Q: Which surface of the target does this minibinder cover? The target is barrier to autointegration factor from Panagrellus redivivus, and the binder is 78 residues long.

Target sequence: MGEKSVLALPGIGIAYGLRLIGDGYSKAYVLFGKFLILRQDKTQFILWLKQRFGISIYHATNTANCFKEWADQYM

Starting binder: SVREMREELLRRVRALEKTADSPESKALVRFARRVMAFFERQARRYSGDPEMIERLRRRGNDILKNLNAAAKLLKAEQ

The predicted pose of the binder on its target:
């Protein structure tokens, strides 16, 4: 998770990744911070990604699942 | 040492509390405290292993450092 580029995330291809980077989400941890602000609610996070960046529900779900699994390891 | 690690992680949680000062951003602080608790438990489990303690210290600080950086960026965008 650390310093990884957002391009390394599941569900984030080059086209979606460039949109995220252009809006200030170049590092995975920034996007993960947004997931946490949304209280780890995968549905809200998926809809936010779709609404703001046009990311498909399928691809956004892969990203959300990755973040949930990562967060769960500290429970 | 385990105590030194805990003190380092706590400093980063306190810094996050100052940045994450809105009701929405409290979720960042809650997760950070769970991270601190997790690494403290692991450090106690491996207290006789200095190499493991150093790895736990590095990982915990990196995670909390990144949460602090995320909080600052997300606050600036609002």
């Amino acid at each position: 998770m650390g310093e990884k580029s957002v391009l390394a995330l599941p569900g984030i291809g080059i086209a979606y990744g460039l949109r995220l980077i252009g809006d200030g989400y170049s590092k995975a941890y920034v996007l993960f911070g947004k997931f946490l602000i949304l209280r780890q609610d995968k549905t809200q996070f998926i809809l936010w990604l779709k609404q703001r960046f046009g990311i498909s529900i399928y691809h956004a779900t892969n990203t959300a699942n990755c973040f949930k699994e990562w967060a769960d390891q500290y429970m | 040492s385990v105590r030194e690690m805990r003190e380092e992680l706590l400093r980063r949680v306190r810094a996050l509390e100052k940045t994450a000062d809105s009701p929405e951003s409290k979720a960042l602080v809650r997760f950070a405290r769970r991270v601190m608790a997790f690494f403290e438990r692991q450090a106690r489990r491996y207290s006789g292993d200095p190499e493991m303690i150093e790895r736990l210290r590095r990982r915990g600080n990196d995670i909390l450092k990144n949460l602090n950086a995320a909080a600052k960026l997300l606050k600036a965008e609002q």

A: It covers a largely hydrophobic patch. Binder helix 2 lies against target Phe32, Gly33, Leu36, Ile37, Trp70, Ala71, Tyr74 and Met75, while helix 3 shares part of that surface and extends over target Tyr25, Tyr29 and Val30. All structures and outcomes here are computed predictions, with no binding measurements behind them. Each candidate is made from and compared with the reference, the best design so far.

Q: What does L28F do to the starting binder?

A: Binder Leu28, in helix 2, rests against target Gly33, Leu36 and Ile37. The mutation is predicted to be strongly deleterious. No reliable bound arrangement emerges, perhaps because a rigid ring fits this spot less well than leucine.

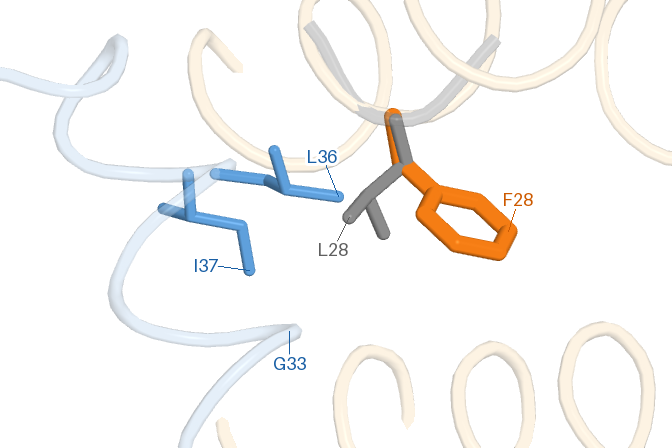
L28F is overlaid on the reference pose near target Gly33, Leu36 and Ile37, with the old side chain gray, the new one orange and target residues blue. Dashes in these pictures mark polar contacts in a single prediction; the discussion ignores those that don't recur across predictions.

Q: What about F38I?

A: Binder Phe38, further along helix 2, contacts target Tyr74. Isoleucine here is predicted to be highly deleterious. The binder cannot be placed with confidence, which suggests that the contact between the aromatic rings matters.

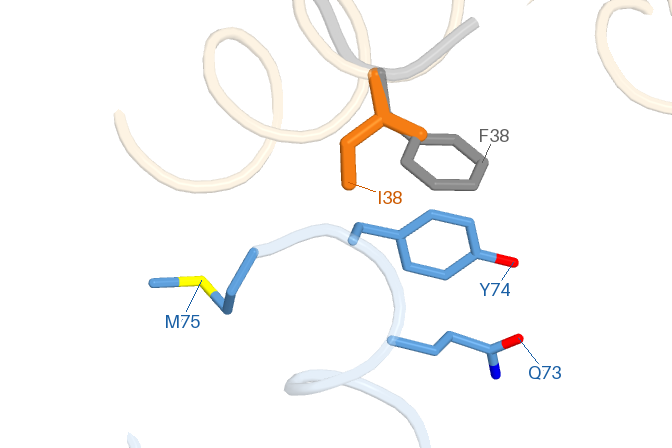
F38I is laid onto the reference pose beside target Gln73, Tyr74 and Met75.

Q: How does I63W fare?

A: In helix 3, binder Ile63 sits against target Trp70 and Tyr74. The prediction is strongly deleterious, with no dependable pose. The indole may be too bulky to fit beside those rings.

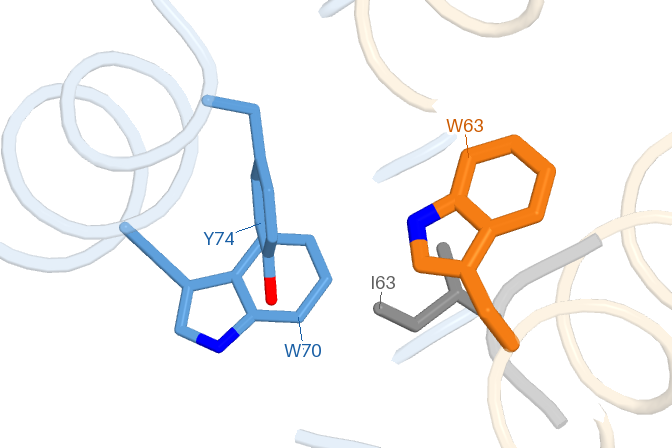
I63W appears on the reference pose with target Trp70 and Tyr74.

Q: And E77M?

A: Binder Glu77, near the end of helix 3, hydrogen bonds to target Tyr25. A large deleterious effect is predicted, and the binder's position becomes uncertain. Methionine is a poor hydrogen bond acceptor and has no charge, so a polar anchor is probably lost.

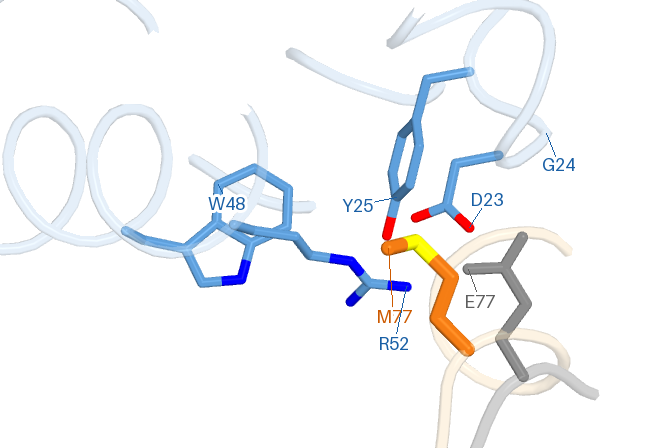
E77M is superimposed on the reference pose near target Tyr25, Trp48 and Arg52.

Q: What happens with F38H?

A: This replaces the binder phenylalanine lying against target Tyr74, and is predicted to be severely deleterious. No convincing complex forms in the model. Histidine is aromatic but smaller and more polar, so a ring alone seems insufficient.

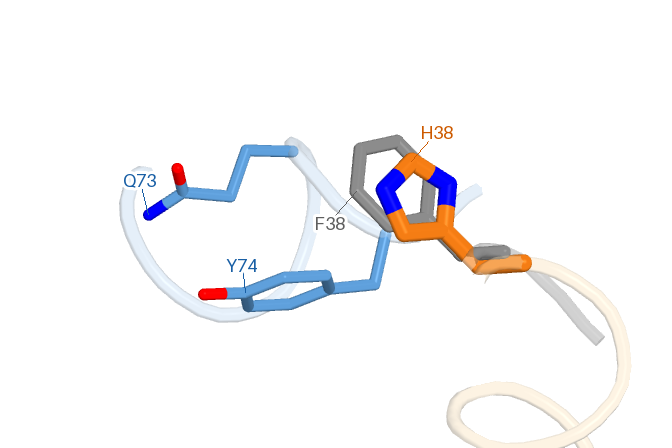
F38H is set on the reference pose next to target Gln73 and Tyr74.

Q: What is the effect of A70I?

A: Binder Ala70, in helix 3, touches target Tyr29. Isoleucine is predicted to be strongly deleterious and leaves the pose unresolved. The helix may run too close to the target here to admit a branched side chain.

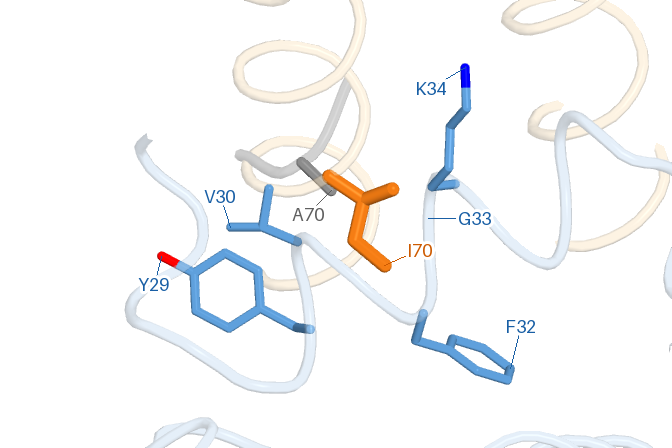
A70I is overlaid on the reference pose among target Tyr29, Val30 and Gly33.

Q: How about F38V?

A: The reference has binder Phe38 against target Tyr74, and substituting valine is predicted to be highly deleterious. Again there is no trustworthy placement. Together, isoleucine, histidine and valine suggest that this position needs both the reach and the flat, nonpolar face of phenylalanine.

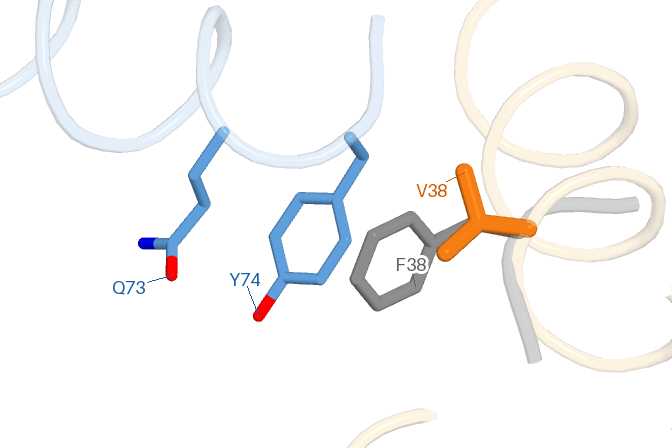
F38V is shown on the reference pose with target Gln73 and Tyr74.

Q: What does A70V do?

A: It enlarges the binder methyl group that meets target Tyr29, and the predicted effect is strongly deleterious. Valine keeps that contact and adds target Gly33, but binder Leu28 loses Gly33, and binder Leu74 loses target Tyr25 and Val30. The added bulk seems to disturb the surrounding packing.

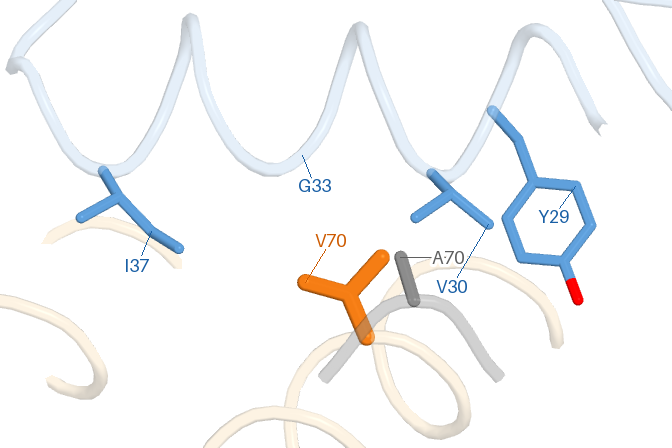
A70V is shown with target Tyr29, Val30, Gly33 and Ile37.

Q: And A70Y?

A: Starting again from binder Ala70 against target Tyr29, this candidate is also predicted to be severely deleterious. Tyrosine reaches target Tyr29, Val30, Gly33 and Ile37, yet binder Leu28 and Leu74 lose the same contacts as with valine. Every larger residue tried here fares badly, probably because it stops the helix from seating closely.

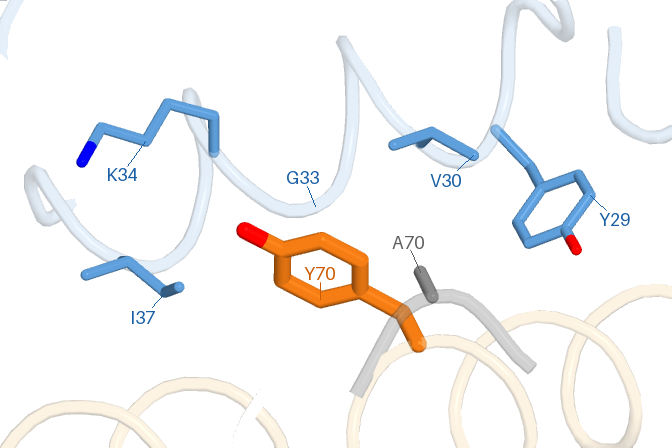
A70Y appears beside target Tyr29, Val30, Gly33, Lys34 and Ile37.

Q: What comes of F31W?

A: Binder Phe31, in helix 2, nestles among target Phe32, Leu36, Trp70, Ala71 and Tyr74. Tryptophan is predicted to be strongly deleterious. The complex is no longer well defined, plausibly because the larger ring overfills this hydrophobic pocket.

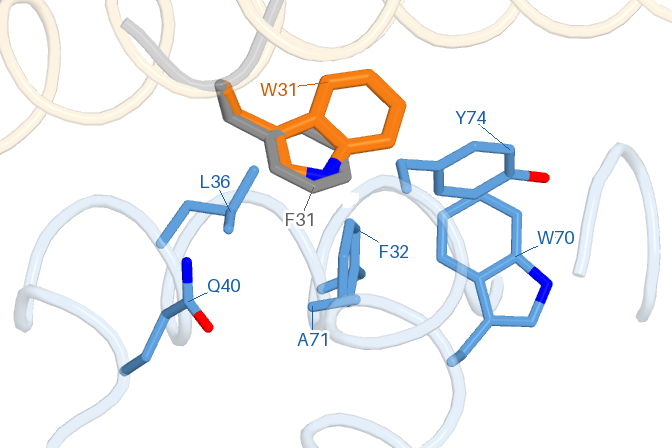
F31W is laid onto the reference pose amid target Phe32, Leu36, Trp70, Ala71 and Tyr74.

Q: How does N66H fare?

A: Binder Asn66, in helix 3, lies against target Tyr29. The mutation is predicted to be beneficial, and this candidate becomes the reference. His66 contacts target Met1, Tyr29, Phe32 and Trp70 and hydrogen bonds to the Met1 backbone. Elsewhere, binder Ala27 meets target Arg39, while binder Arg59 and Asp62 hydrogen bond to target Gln73 and the Met1 backbone, respectively. Binder Leu28 loses target Gly33 and Ile37, and binder Phe31 loses target Phe32. Histidine probably suits this spot because it can both lie against aromatic rings and make a hydrogen bond.

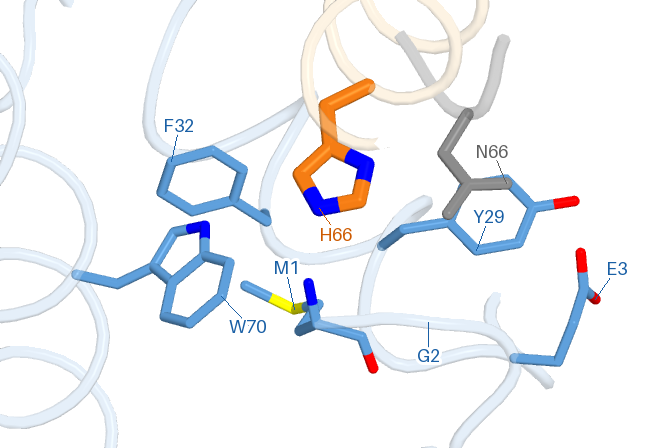
N66H is shown with target Met1, Tyr29, Phe32 and Trp70.

Q: What about R34S?

A: In the new reference, binder Arg34 of helix 2 rests on target Tyr74 and Met75. Serine is predicted to be highly deleterious, giving no reliable pose. It is probably too short to cover the target's C-terminal end as arginine does.

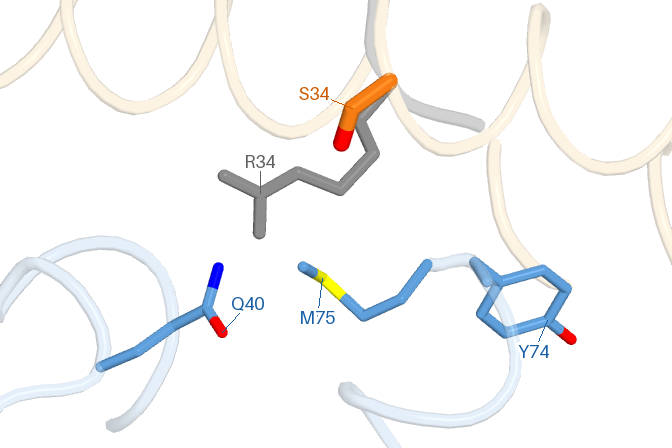
R34S is superimposed on the reference pose near target Gln40, Tyr74 and Met75.

Q: What happens with L74H?

A: Binder Leu74, in helix 3, now contacts target Ile37. Histidine is predicted to be beneficial and is carried forward with N66H. It still touches Ile37, but the binder shifts. Binder Leu28 regains target Ile37, and binder Phe31 regains target Phe32. Binder Ala27 leaves target Arg39, binder Arg41 and Arg59 lose their respective hydrogen bonds to the target's Met75 backbone and Gln73, and binder Asp62 approaches the similarly charged target Glu3. The gain may come from the overall reseating, since histidine's own contact does not explain it.

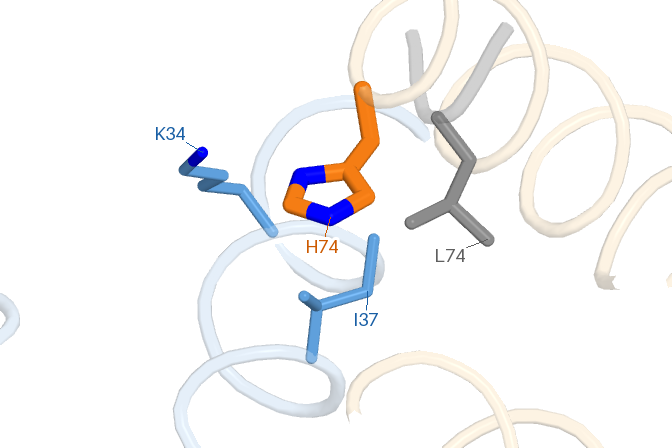
L74H is shown by target Lys34 and Ile37, with the earlier binder laid onto the new pose.

Q: And F31Y?

A: Binder Phe31 currently sits among target Phe32, Leu36, Ala71 and Tyr74. The mutation is predicted to be deleterious, so phenylalanine stays. Tyrosine keeps those neighbors and hydrogen bonds to the backbone of target Trp70. Binder Leu28 gains target Gly33 and binder His66 bonds to the target Gly2 backbone, while binder Leu67 loses target Leu36. As with tryptophan, the pocket may resist a larger, more polar ring, and a hydrogen bond need not repay the cost of burying a hydroxyl.

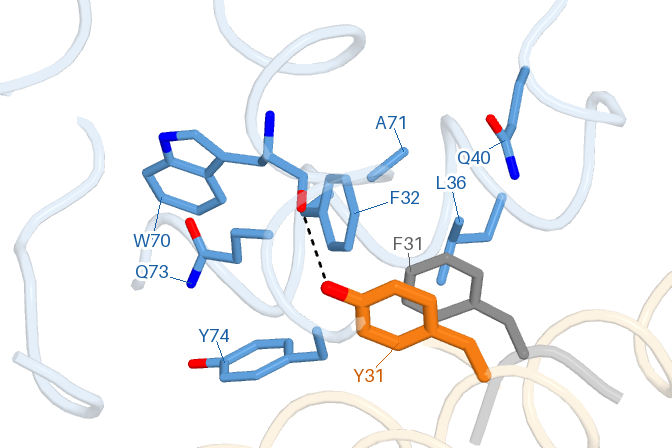
F31Y appears among target Phe32, Leu36, Trp70, Ala71 and Tyr74.

Q: What is the effect of E24G?

A: Binder Glu24, in helix 2, only grazes target Ile37 and Arg39 at this stage. A beneficial effect is predicted, and glycine joins the reference. It has marginal contact with target Leu36 and Ile37, and binder Phe39 loses target Tyr74. These contacts do not account for the gain, though removing a charge beside a hydrophobic surface might help.

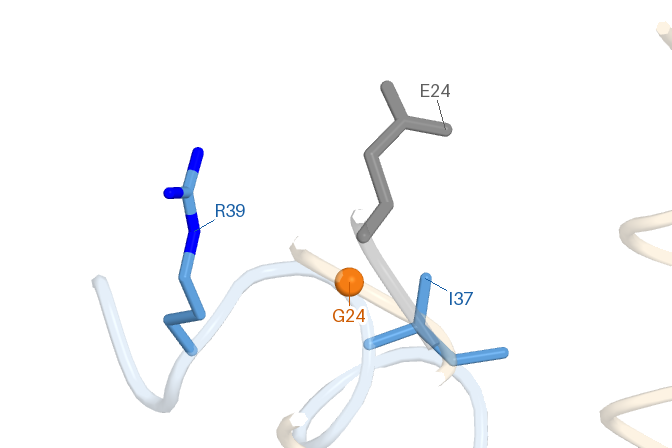
E24G is shown near target Ile37 and Arg39.

Q: How about D62N?

A: Binder Asp62, in helix 3, touches target Gly2 and Glu3, putting negative charges close together. Asparagine is predicted to be neutral and is not kept. It retains those contacts and hydrogen bonds to target Glu3 and the Met1 backbone. That looks favorable, but water may already soften the repulsion and compete for these bonds.

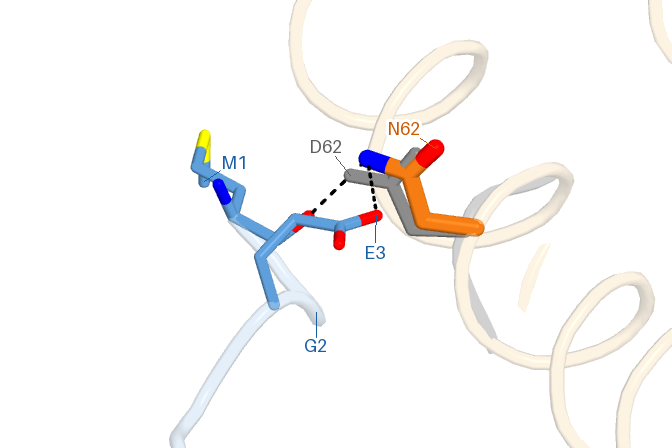
D62N appears beside target Met1, Gly2 and Glu3.

Q: What does R59N do?

A: Binder Arg59, in helix 3, just brushes target Met1, Gly2, Tyr29 and Tyr74. The predicted effect is neutral, leaving the reference unchanged. Asparagine settles against target Met1, and neither side chain seems to contribute much in this pose.

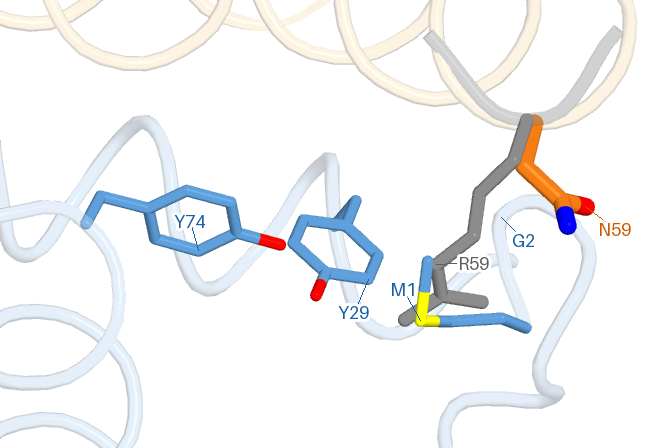
R59N is shown with target Met1, Gly2, Tyr29 and Tyr74.

Q: And V35M?

A: Binder Val35, in helix 2, meets target Tyr74. Methionine is predicted to be neutral, so valine remains. Met35 keeps the contact, binder Phe39 returns to target Tyr74, and binder Arg59 hydrogen bonds to target Tyr29, but binder Glu77 loses its bond to target Tyr25. The gains and the loss may cancel.

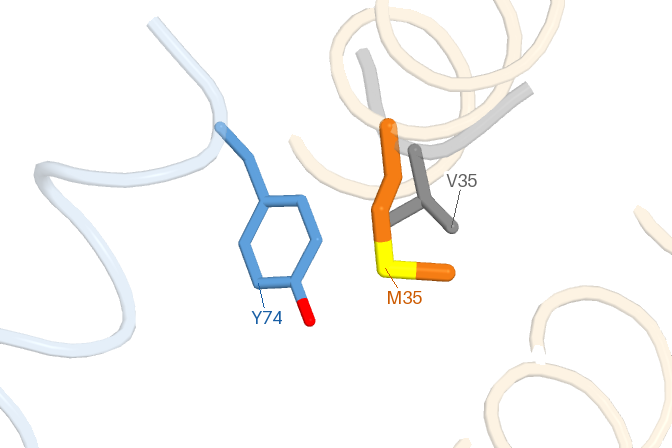
V35M appears next to target Tyr74.

Q: Which design is best overall?

A: The one carrying N66H, L74H and E24G is predicted to be far better than the start, and its interface is modelled with confidence.

Final binder: SVREMREELLRRVRALEKTADSPGSKALVRFARRVMAFFERQARRYSGDPEMIERLRRRGNDILKHLNAAAKLHKAEQ

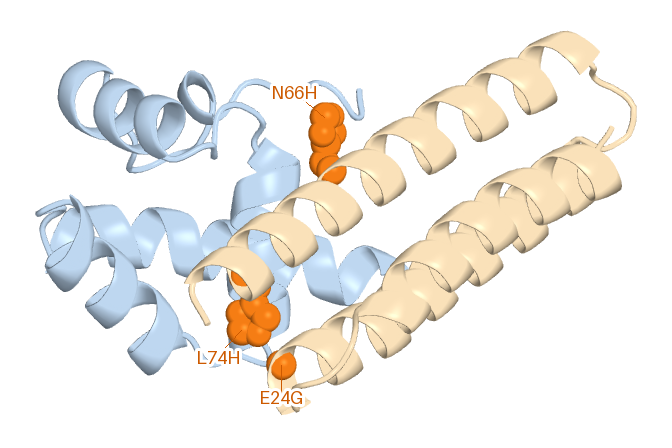
The whole final complex is shown with the target pale blue, the binder pale orange and the side chains that differ from the start as orange spheres.

Q: What does this target want from a binder?

A: The predictions favor closely fitted hydrophobic side chains on helix 2. Binder Leu28 covers target Leu36 and Ile37, binder Phe31 fills the pocket of target Phe32, Leu36, Ala71 and Tyr74, and binder Phe38 lays a nonpolar ring against that tyrosine. The long binder Arg34 reaches target Met75.

On helix 3, they favor the aliphatic Ile63, now against target Tyr29, and the small Ala70, now over target Val30 and Gly33. Polar groups complete the interface. Binder His66 hydrogen bonds to target Glu3 and the Gly2 backbone while touching target Lys27, Tyr29 and Val30, and binder His74 rests on target Ile37. Binder Glu77 hydrogen bonds to target Tyr25 and forms salt bridges with target Lys34 and Arg52.

Binder positions 35, 59 and 62 tolerate the mutations tried, and glycine is preferred to glutamate at 24. The predictions argue against adding bulk at binder positions 28, 31, 63 and 70, giving up the phenyl ring at 38, cutting Arg34 down to serine, or removing the carboxylate at 77.